A helical minibinder against a TIR domain

The starting design is an 89-residue minibinder that lays its first two helices against a largely helical face of a TIR domain-containing protein from Ruminococcus gnavus. All structures and effects on binding described here are computed rather than measured, and they may be mistaken.

Target sequence: MKVFVSWSGELSCQIAEVLKKWIPCIIQSVDVFFSPEDIEKGDNWDKTISSELSECKYGIICLTSDNTSAPWINFEAGAIAKSLDSKVTALMVNIKPSDIKGPLSRYQATRFERADFFQLIESINKALDTPLDSKVLENTFNAMWDSLELRLWI

Starting binder sequence: MKSKKEKAKFLARFFRYRRKIEENTKNRKDGKKIVDEFAEILHKIFIEHEDPDDYKDELYELLVDKANFSEEDVEEFMEELRKKYKLSR

Computed backbone of the complex, before any changes:
Amino acid sequence: MKVFVSWSGELSCQIAEVLKKWIPCIIQSVDVFFSPEDIEKGDNWDKTISSELSECKYGIICLTSDNTSAPWINFEAGAIAKSLDSKVTALMVNIKPSDIKGPLSRYQATRFERADFFQLIESINKALDTPLDSKVLENTFNAMWDSLELRLWI
Amino acid sequence: MKSKKEKAKFLARFFRYRRKIEENTKNRKDGKKIVDEFAEILHKIFIEHEDPDDYKDELYELLVDKANFSEEDVEEFMEELRKKYKLSR
């Protein structure tokens, strides 16, 4: 299953890069991509993007204090949700729910803390054709949580 | 109406155009504003189902005049937007 991570700006790009490595450690059948950074500059860029988007069932919108009103992240979220029939969730990196304005406020929001992040992982797992057992998922998440915190301080 | 694969192919074109705008305006003071205005127009056309021809002059200004797209490329893009608009009606 493909998970799309939307980002705008330096901090959200770093988060997206970390999530690409971290989420499959918990749910191995998940492949994370984030738009243009995940695709090598080359001849088949459009074909690669199209292929990845066609397999997408879940979108994560990385919201930071410098991108919450960015028009592109707003357009991207709407396009994925409506056109690709994918579930979309906002990840609040360094903001509060009250900082989310406009069209993005309609998406379910995840705070950047352990309990909310586990709910995000559970939501992704439920979108699989064959979800992992919830106890297995929780144990793996708990084992991997410290590594997420470490990767994000780099 | 259209397959997810065909929808994804069309969305990939929007990402390619954003990338090209960013490359062509990286030395401009207003490069971020150009990307932002393009995204706002796309949102109105694609998400709010507005007529692409209502934004034609704006798109030519952003893409041709500011981002160095050829007029031929922009007209081809406009035709794809018009096709999607007609199919959504």

The binder's first helix runs from the target's Ser54 and Leu84 toward its Trp45, placing Phe15 among aromatic and aliphatic target side chains. The second helix covers the target's Pro71, Trp72, Phe75 and Ala79. Each design below makes replacements in the incumbent, the best binder so far, and is compared with it.

The first design makes the replacement F15Y. Binder Phe15 touches the target's Phe4, Trp45, Leu53, Trp72 and Glu76. The design scores above the start and becomes the incumbent. Tyr15 keeps most of those neighbors, exchanges target Phe4 for Ile49, and forms a hydrogen bond to target Glu76. Tyrosine probably suits this site because its ring fills the nonpolar space while its hydroxyl gives the nearby carboxylate a partner.

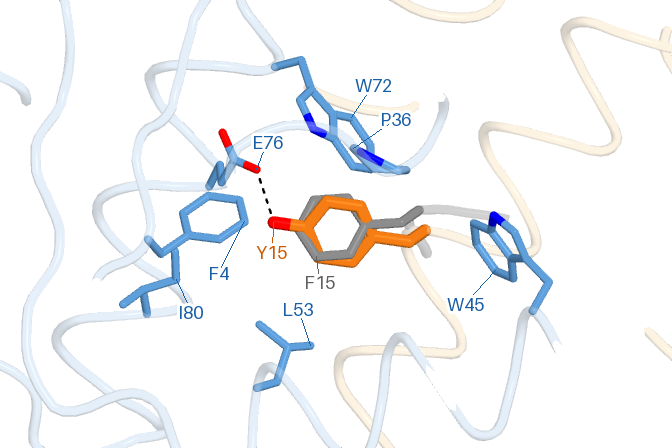
F15Y near target Trp45, Leu53, Trp72 and Glu76, with the old side chain gray, the new one orange and target residues blue. Dashes in these pictures mark polar contacts in a single prediction; some don't hold up in repeat predictions, and the text doesn't count them.

Next comes I45V, at a second-helix position with no steady target contact. The design scores level with the incumbent, which stays. Valine also makes no lasting contact, so the missing methyl group seems to matter little.

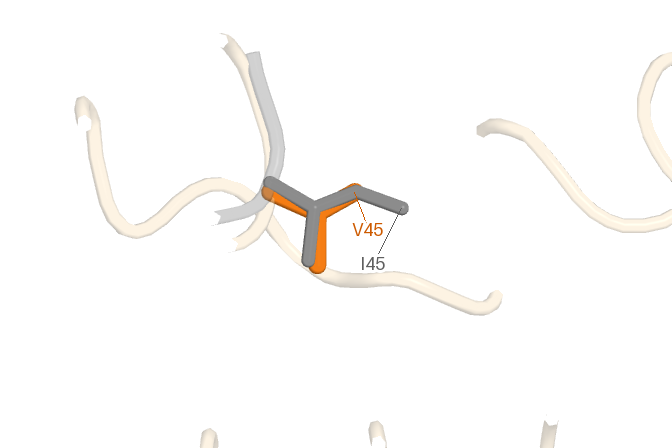
I45V, with no target residue close enough to be drawn.

R19N and D36L are made together. Binder Arg19 rests on target Trp45, and binder Asp36 on target Pro71. This design scores far below the incumbent, and its position on the target cannot be predicted reliably. Both replacements remove a charge, but their effects cannot be separated.

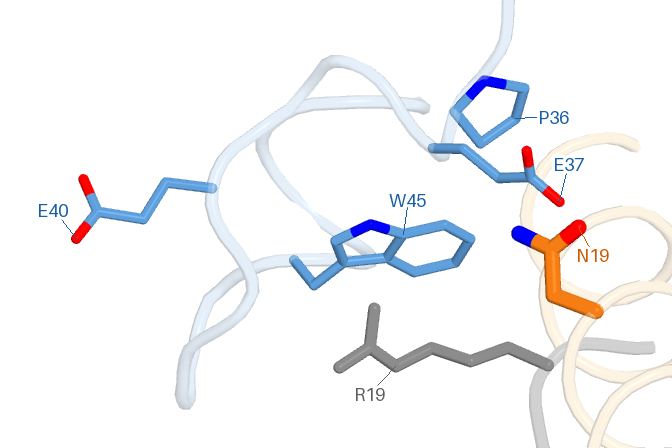
R19N near target Pro36, Glu37, Glu40 and Trp45.

The following design combines A12W, Y15F and F38I. Binder Ala12 meets target Ile49 and Ser50, Tyr15 bonds to target Glu76, and Phe38 touches target Trp72. By the score it is greatly inferior, with no dependable model of the complex. The hydrogen bond from position 15 is no longer possible, but the start also had phenylalanine there, so crowding by the bulky tryptophan or loss of the ring at 38 may contribute.

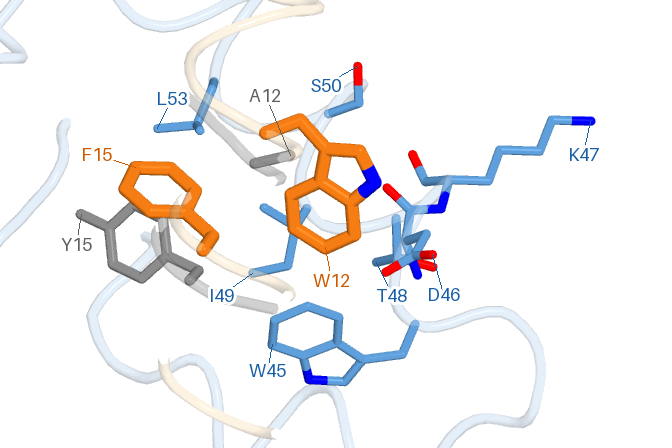
Y15F and A12W laid onto the earlier design's pose, near target Trp45, Ile49, Ser50 and Leu53.

Another design carries L11K, R18Y and F46Y. Binder Leu11 touches target Ala79, Ser83 and Leu84, and Arg18 lies on target Trp72. Binder Phe46 meets target Phe75, Ala79 and Ser83, with a backbone hydrogen bond to Lys82. The result falls far below the incumbent, and the docking is uncertain. Putting lysine's charge into the mostly nonpolar surroundings of position 11 is a plausible cause, though it is not tested alone.

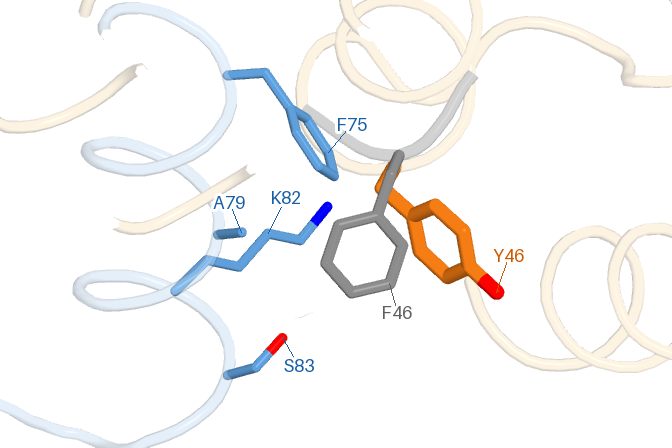
F46Y laid onto the earlier design's pose, near target Phe75, Ala79, Lys82 and Ser83.

R16K is paired with D36Y. Binder Arg16 lies against target Trp45 and forms a salt bridge with target Asp46, while binder Asp36 borders target Pro71. The pair scores far below the incumbent and yields no trustworthy arrangement. Lysine keeps the charge but lacks arginine's flat, multiply bonding tip, and tyrosine is much larger than aspartate. Either difference could be responsible.

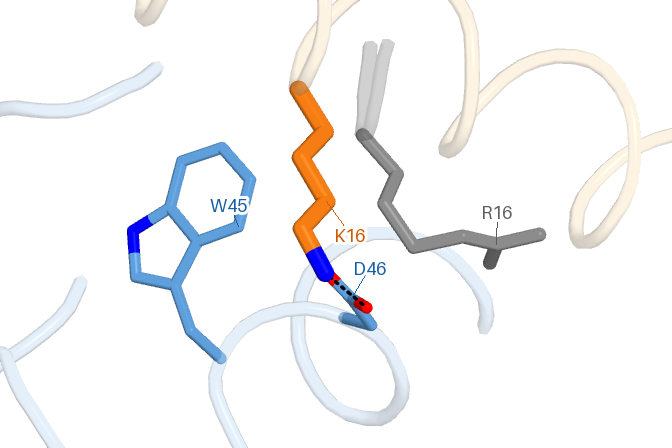
R16K beside target Trp45 and Asp46.

The next replacements are R19A, F46Y and Y85W. Binder Arg19 touches target Trp45, Phe46 sits by target Phe75, Ala79 and Ser83, and Tyr85, in the fourth helix, has no steady target contact. The score is about unchanged, and the incumbent stands. Ala19 still reaches target Trp45, Tyr46 gains a hydrogen bond to target Ser83, and Trp85 stays off the interface. Unless gains and losses cancel, neither the removal of Arg19 nor the addition of Tyr46 is likely to explain the earlier large drops.

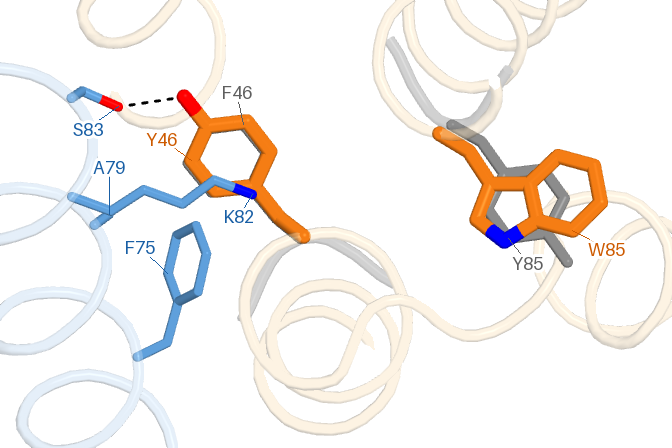
F46Y and Y85W, with target Phe75, Ala79, Lys82 and Ser83.

F14K and R18W alter the first helix, where Phe14 touches target Phe75 and Arg18 touches target Trp72. The design is inferior by a wide margin, and no binding mode emerges with confidence. A charge beside the target's phenylalanine may be unfavorable, or tryptophan may not fit at 18.

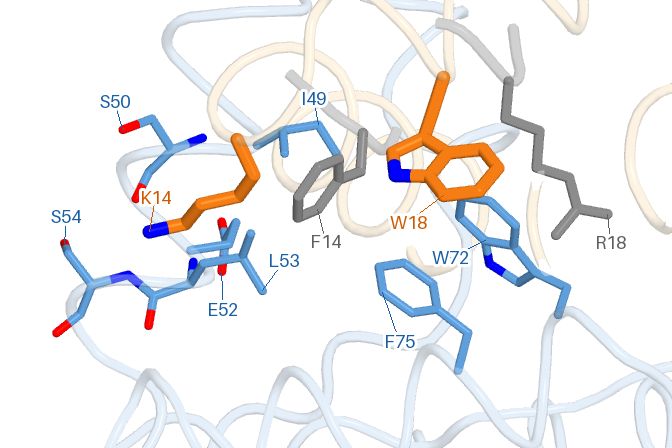
F14K and R18W laid onto the earlier design's pose, with target residues including Trp72 and Phe75.

K9R comes with I47Q. Binder Lys9 has a backbone hydrogen bond to target Ser50, and Ile47 covers target Phe75, Gly78 and Ala79. This design scores below the incumbent. Arg9 preserves the bond, whereas Gln47 retains only target Gly78, and the binder's Leu11, His43 and Phe46 also lose some contact. The likelier cause is that a polar amide covers this nonpolar patch poorly.

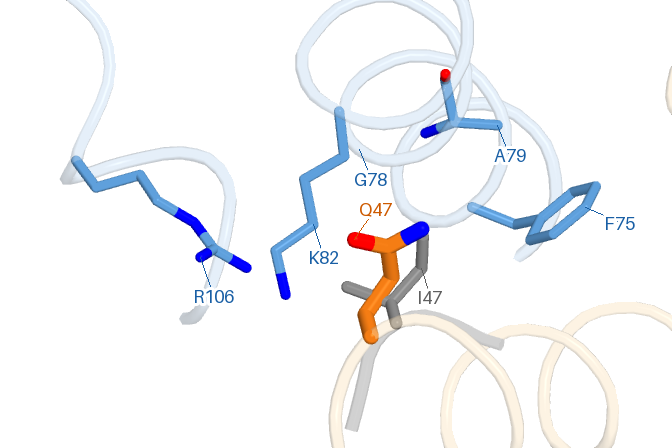
I47Q near target Phe75, Gly78, Ala79 and Lys82.

Then K4E and Y15K are combined. Binder Lys4 touches target Ser54 and Leu84 and hydrogen-bonds to the backbone of target Cys56, while Tyr15 occupies the site between target Trp45 and Trp72. The score drops far below the incumbent's, leaving the placement of the binder in doubt. Glutamate cannot donate a hydrogen bond as lysine does, and lysine at 15 trades a ring for a charge in a largely nonpolar site. Both may do harm.

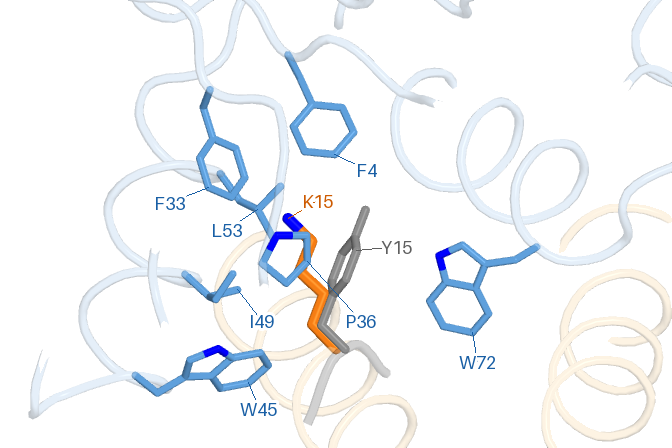
Y15K laid onto the earlier design's pose, near target Phe4, Trp45, Leu53 and Trp72.

A8V accompanies Y15N. Binder Ala8 sits against target Leu53 and Ser54, and Tyr15 touches target Trp45, Ile49, Leu53, Trp72 and Glu76. The design scores far below the incumbent. Val8 keeps its neighbors and adds target Ser50, but Asn15 reaches only target Trp45, and binder residues 9 and 12 lose contact with target Ser50. Asparagine appears too short to fill the site or bond to Glu76, although valine may share the blame.

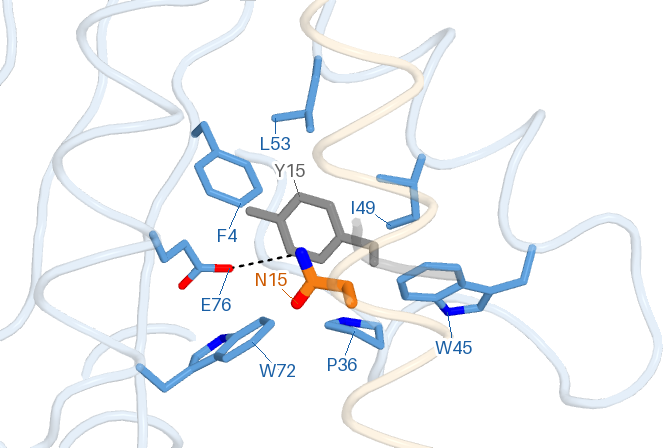
Y15N among target Trp45, Leu53, Trp72 and Glu76.

F14V and E23N follow. Binder Phe14 rests on target Phe75, and Glu23 has no steady target contact. The design is superior by the score, and both replacements pass into the new incumbent. Val14 touches target Trp72 as well as Phe75, while Asn23 stays off the interface and a few contacts elsewhere lapse. A compact nonpolar side chain may fit better against these rings, though an indirect effect of E23N is possible.

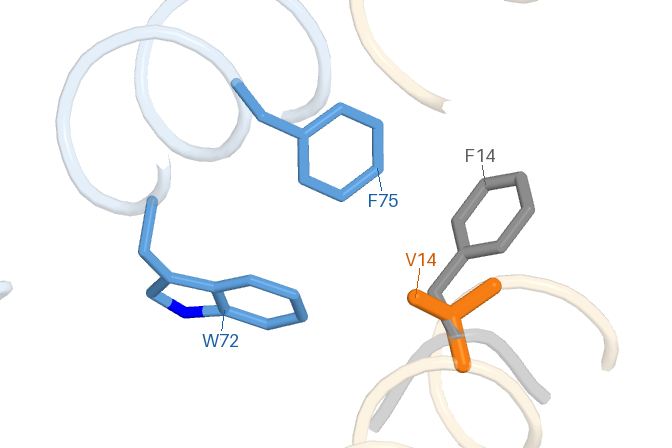
F14V beside target Trp72 and Phe75.

R16Y is made alone, at the arginine that touches target Trp45 and pairs with target Asp46. It scores below the incumbent. Tyr16 still lies on the tryptophan but loses the aspartate, which suggests that the salt bridge is a valuable part of this contact.

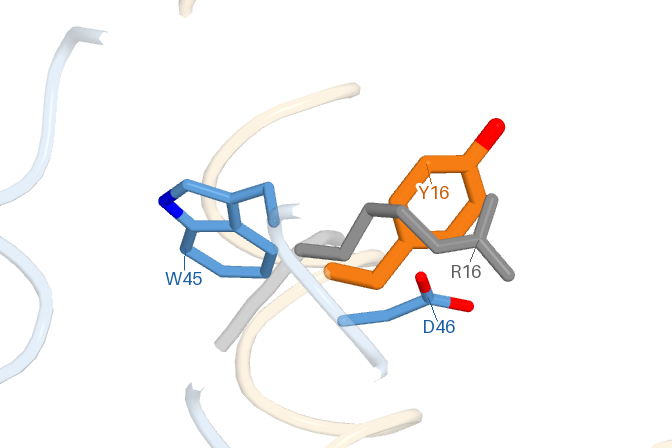
R16Y beside target Trp45 and Asp46.

The next design joins E22L to F46Y. Binder Glu22 has no steady target contact, and Phe46 meets target Phe75, Ala79 and Ser83. It scores above the incumbent and takes its place. Tyr46 gives up target Ala79 but hydrogen-bonds to target Ser83, and binder Val35 now reaches target Trp72 as Phe38 leaves it. Leu22 remains off the interface, though leucine may stabilize its helix. The new bond may help, but it also appeared in a design that scored level, so it cannot take sole credit.

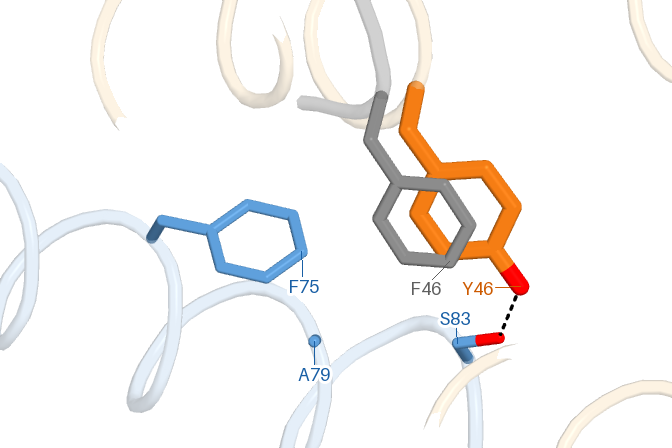
F46Y near target Phe75, Ala79 and Ser83.

A8W and D36M replace the binder alanine against target Leu53 and Ser54 and the binder aspartate against target Pro71. By the score the design is much inferior, and the complex cannot be modelled with assurance. Tryptophan probably overfills the space at 8. Every design replacing Asp36 has also fallen sharply, though always with another replacement present.

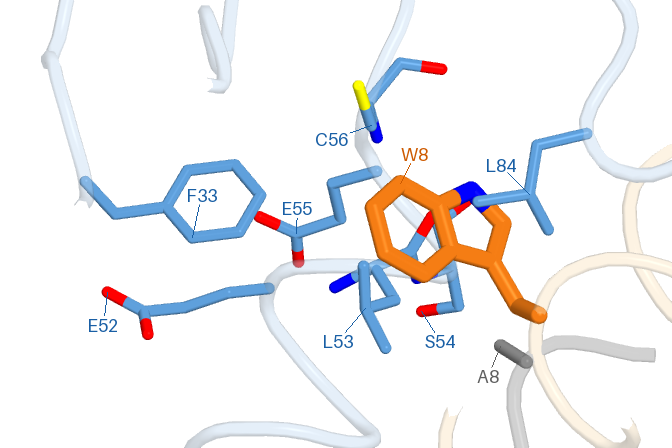
A8W laid onto the earlier design's pose, near target Leu53, Ser54, Cys56 and Leu84.

K2A, A12V and I47L are made together. Binder Lys2, in a loop, has no steady target contact, Ala12 touches target Ser50, and Ile47 meets target Phe75, Gly78, Ala79 and Lys82. The design scores above the incumbent and succeeds it. Ala2 stays clear of the target, Val12 spans target Asp46, Ile49 and Ser50, and Leu47 keeps its neighbors except Lys82. Binder Asp36 gains a hydrogen bond to the backbone of target Trp72. Fuller packing at 12 is a reasonable explanation, but no replacement is isolated.

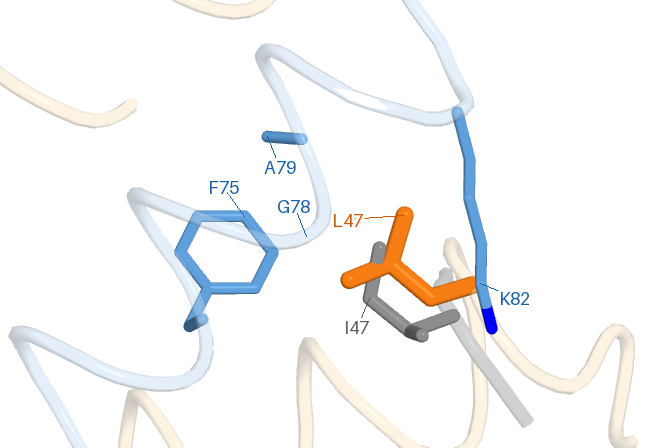
I47L near target Phe75, Gly78, Ala79 and Lys82.

This last incumbent is the best design overall. It carries K2A, A12V, F14V, F15Y, E22L, E23N, F46Y and I47L, scores far above the start, and has a confidently predicted interface.

Final binder sequence: MASKKEKAKFLVRVYRYRRKILNNTKNRKDGKKIVDEFAEILHKIYLEHEDPDDYKDELYELLVDKANFSEEDVEEFMEELRKKYKLSR

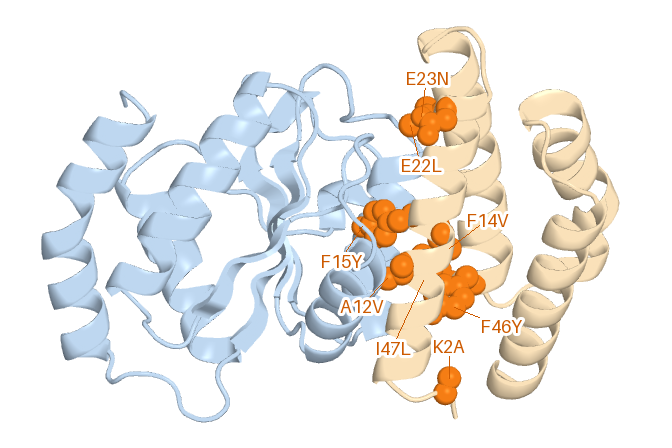
The final complex, with the target pale blue, the binder pale orange and side chains that differ from the start as orange spheres.

For this target, the predictions favor nonpolar coverage of Trp72, Phe75 and Ala79, supported by well-placed polar bonds. The clearest preferences, each tested alone, are binder Tyr15, whose ring meets target Trp72 and whose hydroxyl reaches Glu76, and binder Arg16, which pairs with target Asp46. With less certainty, the predictions favor small side chains at binder positions 8 and 12, valine at 14, leucine at 11, leucine or isoleucine at 47, and tyrosine at 46 facing target Ser83. Binder Lys4, Arg18 and Asp36 seem worth keeping. Judging from designs with several replacements, the things to avoid are tryptophan at 8 or 12, lysine at 11, 14 or 15, a short polar side chain at 15, and glutamine at 47.